# Antibody variants against a putative cef modifier of suppressor tRNAs

The target is the putative cef modifier of suppressor tRNAs from Tevenvirinae.

Target sequence: MNRYEITLEEFEDTLFDPNLIVVQKEVPEKECHTTCVYVIENDVTIYSVDRVITSDGVTFWKEIFDV

Starting antibody Fv, with heavy (HC) and light (LC) chains each numbered sequentially: VH: EVQLVESGGGLVQPGGSLRLSCAASGFTFSNYAMNWVRQAPGKGLEWVGEIQNKANGYTTHYAESVKGRFTISRDDSKNSLYLQMNSLKTEDTAVYYCARFLILNLRRGFTFRLFDPWGQGTTVTVSS VL: DIVMTQTPLSLSVTPGQPASISCKSSQSLVDSDGDNLLNWVLQKPGQSPQRLILEVTSRHSGVPDRFSGSGSGTDFTLKISRVEAEDVGVYYCMQLYDGVTFGQGTKLEIK

Folding the sequences together gives this model.
Amino acid sequence: MNRYEITLEEFEDTLFDPNLIVVQKEVPEKECHTTCVYVIENDVTIYSVDRVITSDGVTFWKEIFDV
Amino acid sequence: EVQLVESGGGLVQPGGSLRLSCAASGFTFSNYAMNWVRQAPGKGLEWVGEIQNKANGYTTHYAESVKGRFTISRDDSKNSLYLQMNSLKTEDTAVYYCARFLILNLRRGFTFRLFDPWGQGTTVTVSS
Amino acid sequence: DIVMTQTPLSLSVTPGQPASISCKSSQSLVDSDGDNLLNWVLQKPGQSPQRLILEVTSRHSGVPDRFSGSGSGTDFTLKISRVEAEDVGVYYCMQLYDGVTFGQGTKLEIK
Repeated sequence: MNRYEITLEEFEDTLFDPNLIVVQKEVPEKECHTTCVYVIENDVTIYSVDRVITSDGVTFWKEIFDV
Repeated sequence: EVQLVESGGGLVQPGGSLRLSCAASGFTFSNYAMNWVRQAPGKGLEWVGEIQNKANGYTTHYAESVKGRFTISRDDSKNSLYLQMNSLKTEDTAVYYCARFLILNLRRGFTFRLFDPWGQGTTVTVSS
Repeated sequence: DIVMTQTPLSLSVTPGQPASISCKSSQSLVDSDGDNLLNWVLQKPGQSPQRLILEVTSRHSGVPDRFSGSGSGTDFTLKISRVEAEDVGVYYCMQLYDGVTFGQGTKLEIK
């Protein structure tokens, strides 16, 4: 299981890739707002790319799931 | 590729019977609940009924408008869903769609429920 | 049975202008996990219905960010911030809380 920082360009490339099946979910929390883009293969999420907004700024992340 | 294809539509007189089929491919059919949805000409979508998957005992549920007249069944060995329509009325005239009930399990406990895919539809016309 | 009521039933919109569709349920659609079991489905002319928005707010693949959903409980809204020609079709809200019920549909046309 890995989570690591990515660029805005990698986030947008995933979100707008016409060959991927994605679901975009907004996750508001007390100290941050996360936009999760779940990449789905065979009806299962295989990884996500996330935009995380906090008072300190905006970061982007990728998380690979064990399936 | 996940796909559903309906067949068996046609012209039938009021009081008659018709059996629709929905052929599934590209997924493990027995794992999914299946649904029929219909659309009368120029009208909106109307849920007809569901049949549960094998794990949930193949239980069925129907819209009140068709209860007692329509029977949903499935044959998992043939990847097929069926709709037996009896005592047909002119108001049963519609395009009939089959749809798979899909549960998407996301990380962190989130799930989504949806119909995906939908078939292309098959037309039933009930007319004297 | 849960009744879903959409308004308006038809919209004629100049390209680039916003559109807003309301969906009201006869009872709360919130499940035991706190999720609102309300989807939006689009039927483009001559096509089968297709999923659009999941659980009020979540966009499925290929849905532009000019589509947004909101609401909870019994009152839900779909907004299109800038309507485009490819947006024409009939929009249905769909509850999956107890059985399945669709709204009447809202036909979106370009003026």

Every structure here, and every rise, fall or tie in binding, is a computed prediction rather than a measurement.

## HC Y32→F and LC R59→Q

HC Y32, in CDR-H1, hydrogen-bonds to target D43. LC R59, in CDR-L2, pairs backbone to backbone with target Q24. Are phenylalanine and glutamine here an upgrade over the starting design?

Result: No, the prediction is a sideways move, and neither change is kept. Lacking the hydroxyl, HC F32 only grazes target D43. LC Q59 keeps the backbone bond, which may explain why that swap is tolerated.

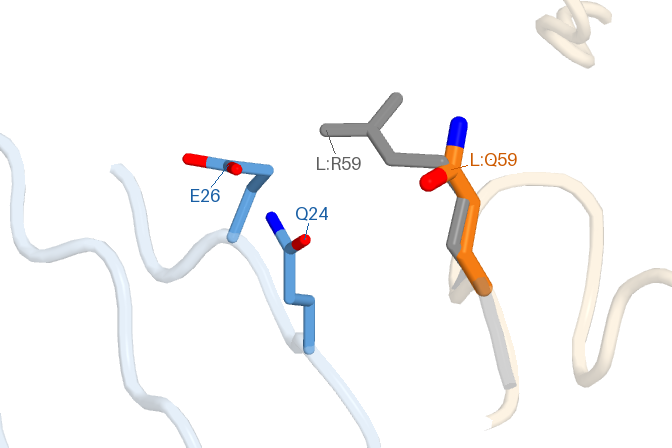
LC R59→Q beside target Q24 and E26, with the old side chain gray, the new one orange and target residues blue. In every panel, a dashed line is a polar contact in that particular model; some don't hold up in repeat predictions, and the text doesn't count them.

## HC R108→K

HC R108, in CDR-H3, forms salt bridges with target D50 and E63 and hydrogen-bonds to Y38, but lies near the target's positive R3. With lysine here, would the antibody hold on more firmly?

Result: No, it is expected to hold about as firmly as before, so arginine stays. Lysine makes no lasting contact. Relief from the nearby like charge may offset the lost bonds.

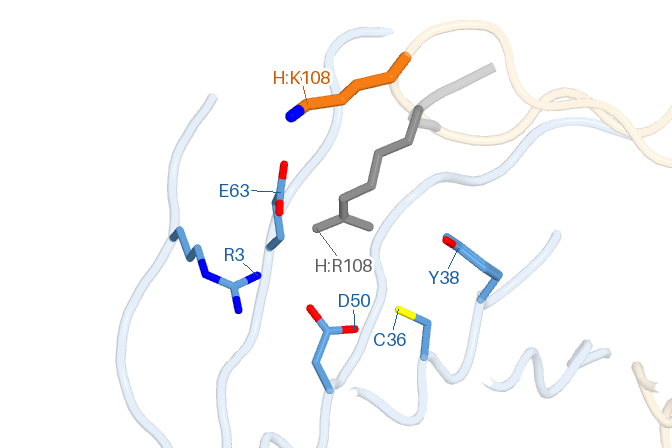
HC R108→K with target R3, Y38, D50 and E63.

## HC L104→Y and LC S61→Y

HC L104, in CDR-H3, rests against target D43. LC S61, in CDR-L2, bonds to the backbone of target V22 through both its own backbone and its hydroxyl. Which direction does binding move with tyrosine at both positions?

Result: Downward, by prediction, and the starting design stands. The mutant cannot be placed reliably on the target. A bulky ring may crowd either site, but the two effects cannot be separated.

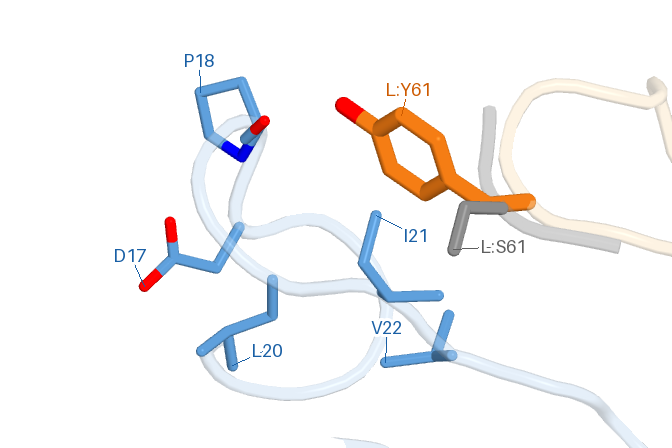
LC S61→Y near target L20, I21 and V22.

## LC S58→N

LC S58, in CDR-L2, only brushes the target strand at V23, Q24 and K25. What happens to binding when the antibody carries asparagine here?

Result: Predicted binding improves, making this the best design so far. LC N58 lies against target Q24 and K25 and hydrogen-bonds to the backbone of E26. The longer amide side chain seems to span a gap that serine cannot. Elsewhere, HC R108 gains a hydrogen bond to target S48.

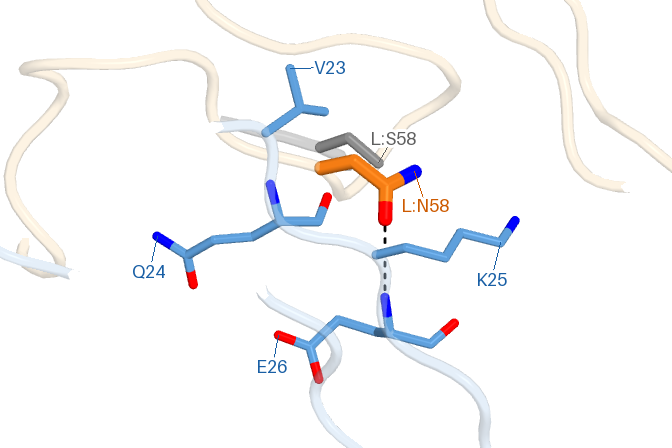
LC S58→N alongside target V23, Q24, K25 and E26.

## HC R107→G and HC R108→K

In the best design so far, HC R107 hydrogen-bonds with target Y38, T45 and D66 and leans on T45 and F65. HC R108 bonds with target Y38, S48, D50 and E63 and also touches F65. Does a glycine and lysine pair leave binding intact?

Result: No, it impairs modelled binding and is dropped. No dependable bound arrangement emerges. Lysine alone is neutral in the starting design, which casts suspicion on the glycine, although this mutant does not isolate it.

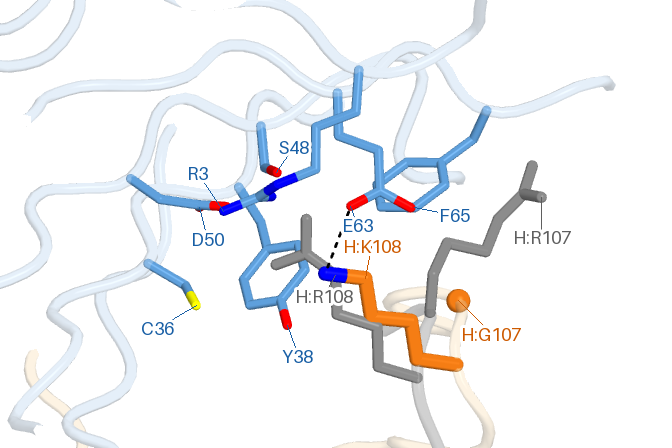
HC R107→G and HC R108→K with target Y38, S48, D50, E63 and F65.

## HC L102→N

HC L102, in CDR-H3, sits against D43 in a target loop. Is asparagine, similar in size but polar, a favourable change?

Result: No, it is computed to be unfavourable here, and leucine stays. An amide could in principle bond to aspartate, but the complex is too uncertain for its contacts to explain the decline.

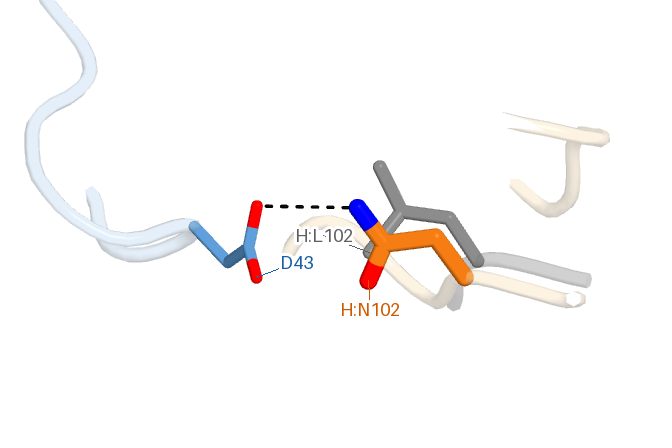
HC L102→N next to target D43.

## HC F112→L

The ring of HC F112, in CDR-H3, presses on target V23 and K25. Is the smaller leucine an upgrade over the best design so far?

Result: Yes, it is a large predicted upgrade and is carried forward with LC N58. Leucine keeps only the contact with target V23. HC N105 gains a backbone bond with target D43 and touches V44, while HC Y32 settles against target D43. HC R100 loses its salt bridge to target D43, and HC R108 its bonds to target S48 and D50. A smaller hydrophobic side chain may let the loop seat better, outweighing those losses.

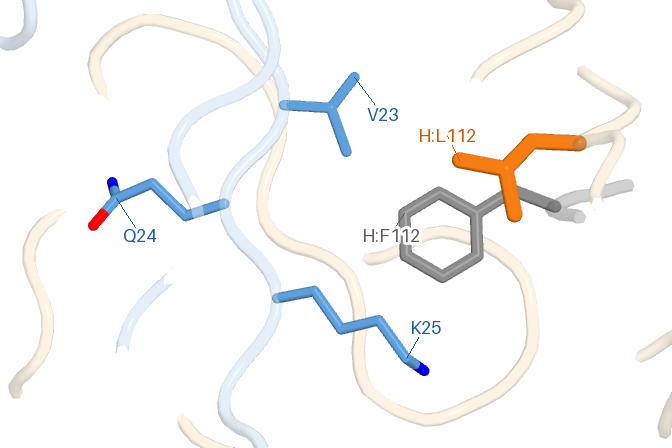
HC F112→L with target V23, Q24 and K25.

## HC L102→N and HC L106→I

HC L102 still rests on target D43. Further along CDR-H3, HC L106 contacts target V23 and Y38, and its backbone bonds to T45. With asparagine and isoleucine respectively, would the antibody hold on more firmly?

Result: Yes, more firmly in the prediction, and both changes join the best design so far. HC N102 hydrogen-bonds to target D43, while HC I106 keeps leucine's contacts. Asparagine alone fares worse in the earlier design, so its effect may depend on HC L112 or I106, or isoleucine may supply the gain. Neither change can take sole credit.

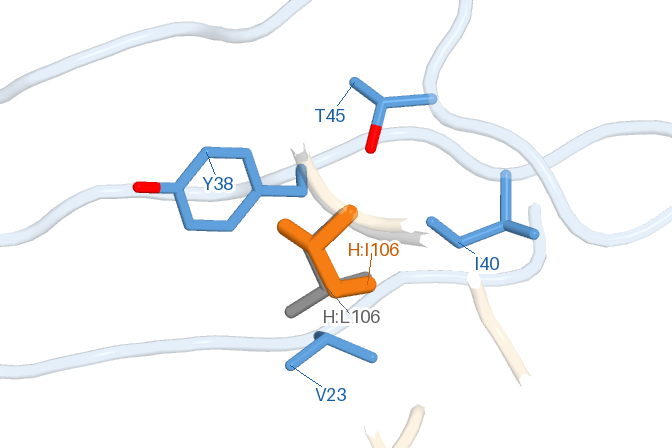
HC L106→I among target V23, Y38, I40 and T45.

## HC R107→G

HC R107 now lies against the aromatic rings of target Y38 and F65. Which direction does binding move with glycine as the only change?

Result: Downward in the model, so arginine stays. Glycine has no stable contact with the target, and new contacts at HC N105 and R108 do not compensate. Arginine's long side chain probably covers the rings usefully, and glycine may also loosen the loop.

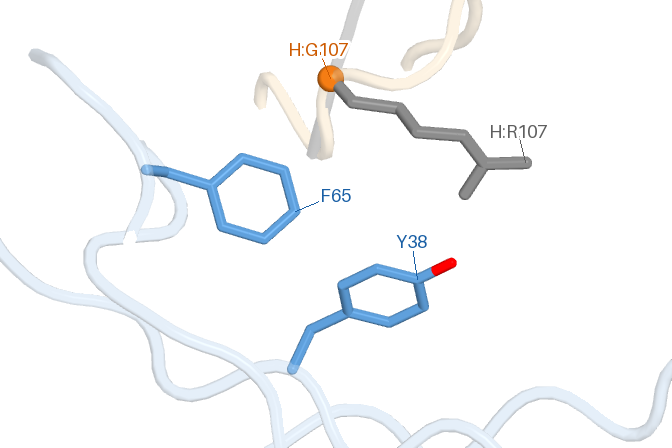
HC R107→G beside target Y38 and F65.

## HC I106→K

HC I106 nestles against target V23 and Y38, with its backbone bonded to T45. What happens to binding when lysine takes its place?

Result: Predicted binding deteriorates sharply, and isoleucine is retained. Lysine still touches target Y38 but loses V23 and T45, and its charge comes close to target K25. HC F110 also loses contact with target Y38. Charge repulsion and poorer hydrophobic packing are the likely causes.

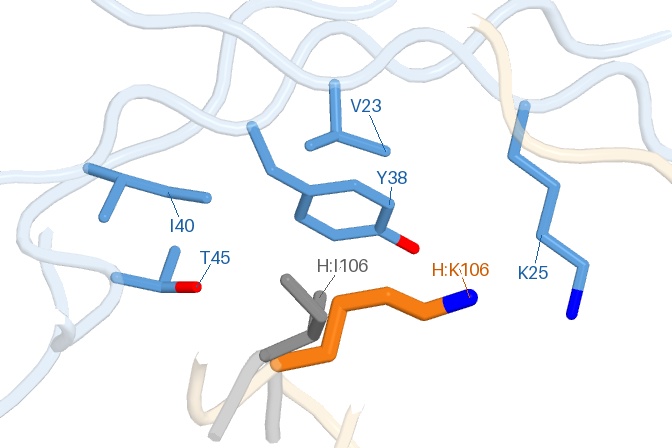
HC I106→K with target V23, K25, Y38 and T45.

## HC I106→L and HC F110→Y

HC I106 touches target V23 and Y38, while HC F110, also in CDR-H3, lies against target K25 and Y38. Does restoring leucine and adding a hydroxyl to the ring leave binding intact?

Result: No, the pair is predicted to impair binding and is set aside. HC L106 keeps the same partners, but HC Y110 makes no consistent contact. That points to the tyrosine, whose hydroxyl may be costly to bury, though leucine could share the blame.

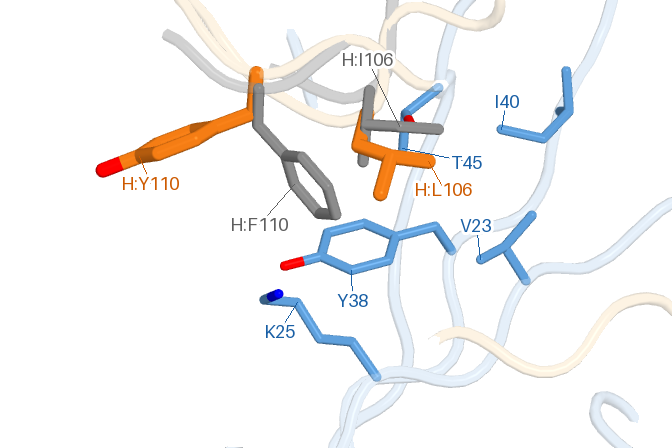
HC I106→L and HC F110→Y with target V23, K25, Y38 and T45.

## HC N105→R and LC T57→F

HC N105, in CDR-H3, pairs its backbone with those of target D43 and T45. LC T57, in CDR-L2, hardly reaches target Q24. Are arginine and phenylalanine favourable here?

Result: No, the pair is unfavourable for computed binding, and neither is kept. HC R105 preserves the backbone bonds and adds contact with target V44, while LC F57 remains peripheral. These contacts do not explain the loss.

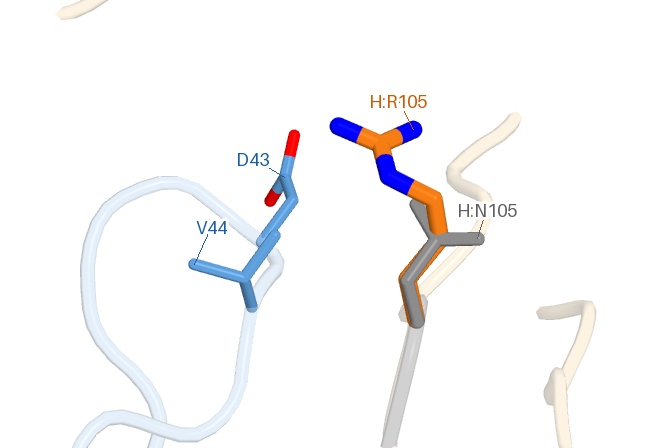
HC N105→R next to target D43 and V44.

## HC I103→Y and LC T57→R

HC I103, in CDR-H3, only skims target D43, as LC T57 does target Q24. Are the larger tyrosine and arginine an upgrade over the best design so far?

Result: No, they are a predicted downgrade and are dropped. Neither engages the target more than the residue it replaces. The cost may lie in the antibody's own loop shapes, but the contacts offer no explanation.

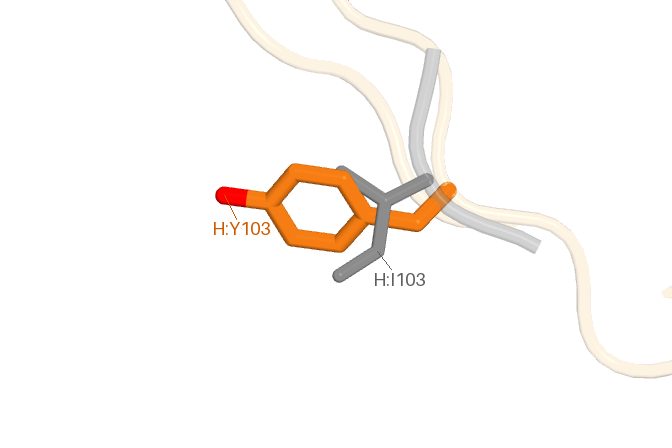
HC I103→Y, with no target residue near enough to be drawn.

## HC F110→N

HC F110 lays its ring against target K25 and Y38. With asparagine instead, would the antibody hold on more firmly?

Result: No, it is expected to hold less firmly, so phenylalanine stays. Asparagine finds no steady partner, although HC N105 and LC N58 gain contacts. Since tyrosine also disengages here, the site appears to prefer a wholly nonpolar ring.

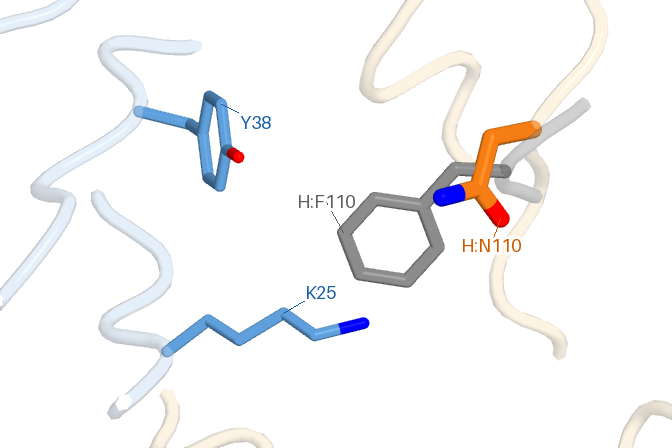
HC F110→N beside target K25 and Y38.

## HC I106→N and LC T57→F

HC I106 supplies hydrophobic contact with target V23 and Y38, whereas LC T57 scarcely meets target Q24. Which direction does binding move with asparagine and phenylalanine respectively?

Result: Steeply downward, by prediction, and both are discarded. The mutant has no trustworthy placement on the target. A polar residue at HC 106 is a plausible cause, as with lysine, but LC F57 also appears in another weaker mutant and may contribute.

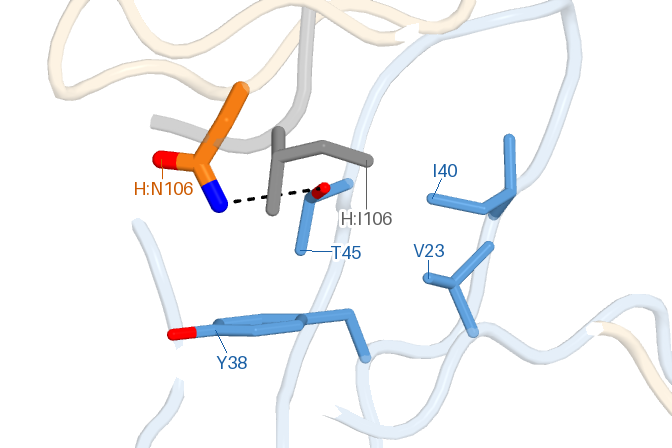
HC I106→N among target V23, Y38, I40 and T45.

## LC S61→K

LC S61 holds the backbone of target V22 through its own backbone and its hydroxyl. What happens to binding when the antibody carries lysine here?

Result: Modelled binding deteriorates greatly, and serine stays. No reliable complex is predicted. Lysine removes the hydroxyl and probably cannot fit so near the target strand, which would also fit the decline of the mutant carrying tyrosine here.

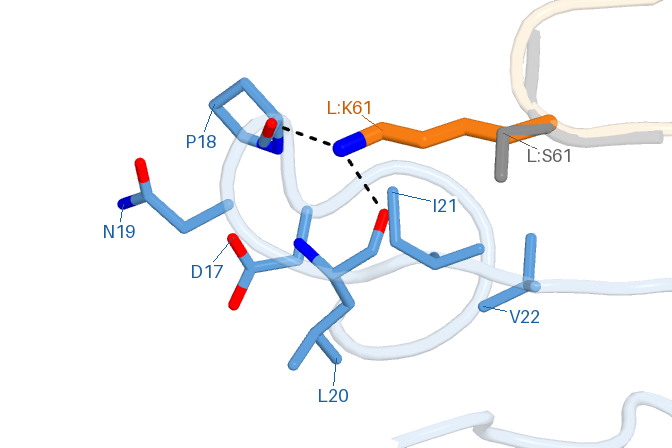
LC S61→K near target D17, L20, I21 and V22.

## HC N105→E

HC N105 meets target D43 and T45 through backbone hydrogen bonds. Does negatively charged glutamate leave binding intact?

Result: Yes, predicted binding is essentially untouched, and asparagine is retained. Like arginine, glutamate keeps the backbone bonds and adds contact with target V44. The pairing seems indifferent to the side chain, and the extra contact brings no evident gain.

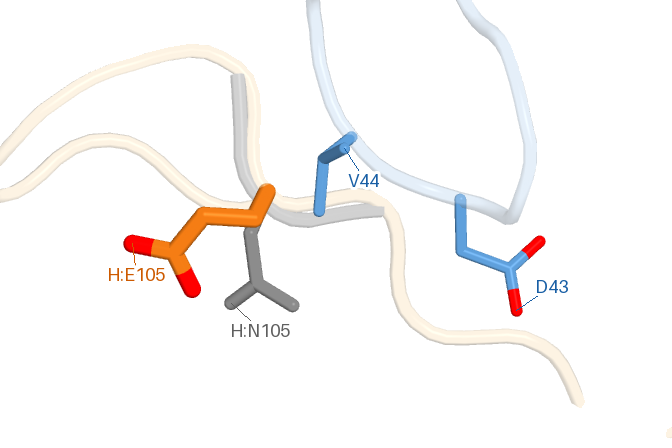
HC N105→E next to target D43 and V44.

## The best design overall

The best design carries LC S58→N, HC F112→L, HC L102→N and HC L106→I. It is predicted to bind far better than the starting design, and its interface is modelled with confidence.

Final sequence: VH: EVQLVESGGGLVQPGGSLRLSCAASGFTFSNYAMNWVRQAPGKGLEWVGEIQNKANGYTTHYAESVKGRFTISRDDSKNSLYLQMNSLKTEDTAVYYCARFNILNIRRGFTLRLFDPWGQGTTVTVSS VL: DIVMTQTPLSLSVTPGQPASISCKSSQSLVDSDGDNLLNWVLQKPGQSPQRLILEVTNRHSGVPDRFSGSGSGTDFTLKISRVEAEDVGVYYCMQLYDGVTFGQGTKLEIK

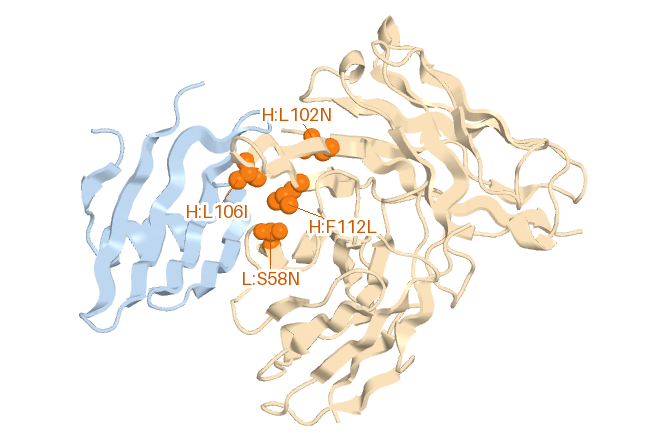
The whole final complex, with the target pale blue, the antibody pale orange and side chains that differ from the start as orange spheres.

## What this target wants from a binder

The predictions favour hydrophobic packing from CDR-H3 across target V23, K25, Y38 and F65. That means an aliphatic residue such as isoleucine at HC 106, phenylalanine at HC 110, leucine rather than phenylalanine at HC 112, and arginine's long side chain at HC 107.

They also favour hydrogen bonds along the target strand from V22 to E26, with a small serine at LC 61, asparagine at LC 58 and backbone pairing at LC 59. Around target D43 and T45, the best design uses the backbone of HC 105, packing from HC L104, and hydrogen bonds from HC Y32 and N102. The HC Y32 hydroxyl seems dispensable in the starting design, and HC N102 is supported only alongside HC I106 and L112.

The predictions argue against charged or polar residues at HC 106, polar groups at HC 110, glycine at HC 107 and bulk at LC 61. Larger residues at LC 57, HC 103 and HC 104 occur only in mutants predicted to be weaker, though none is tested alone.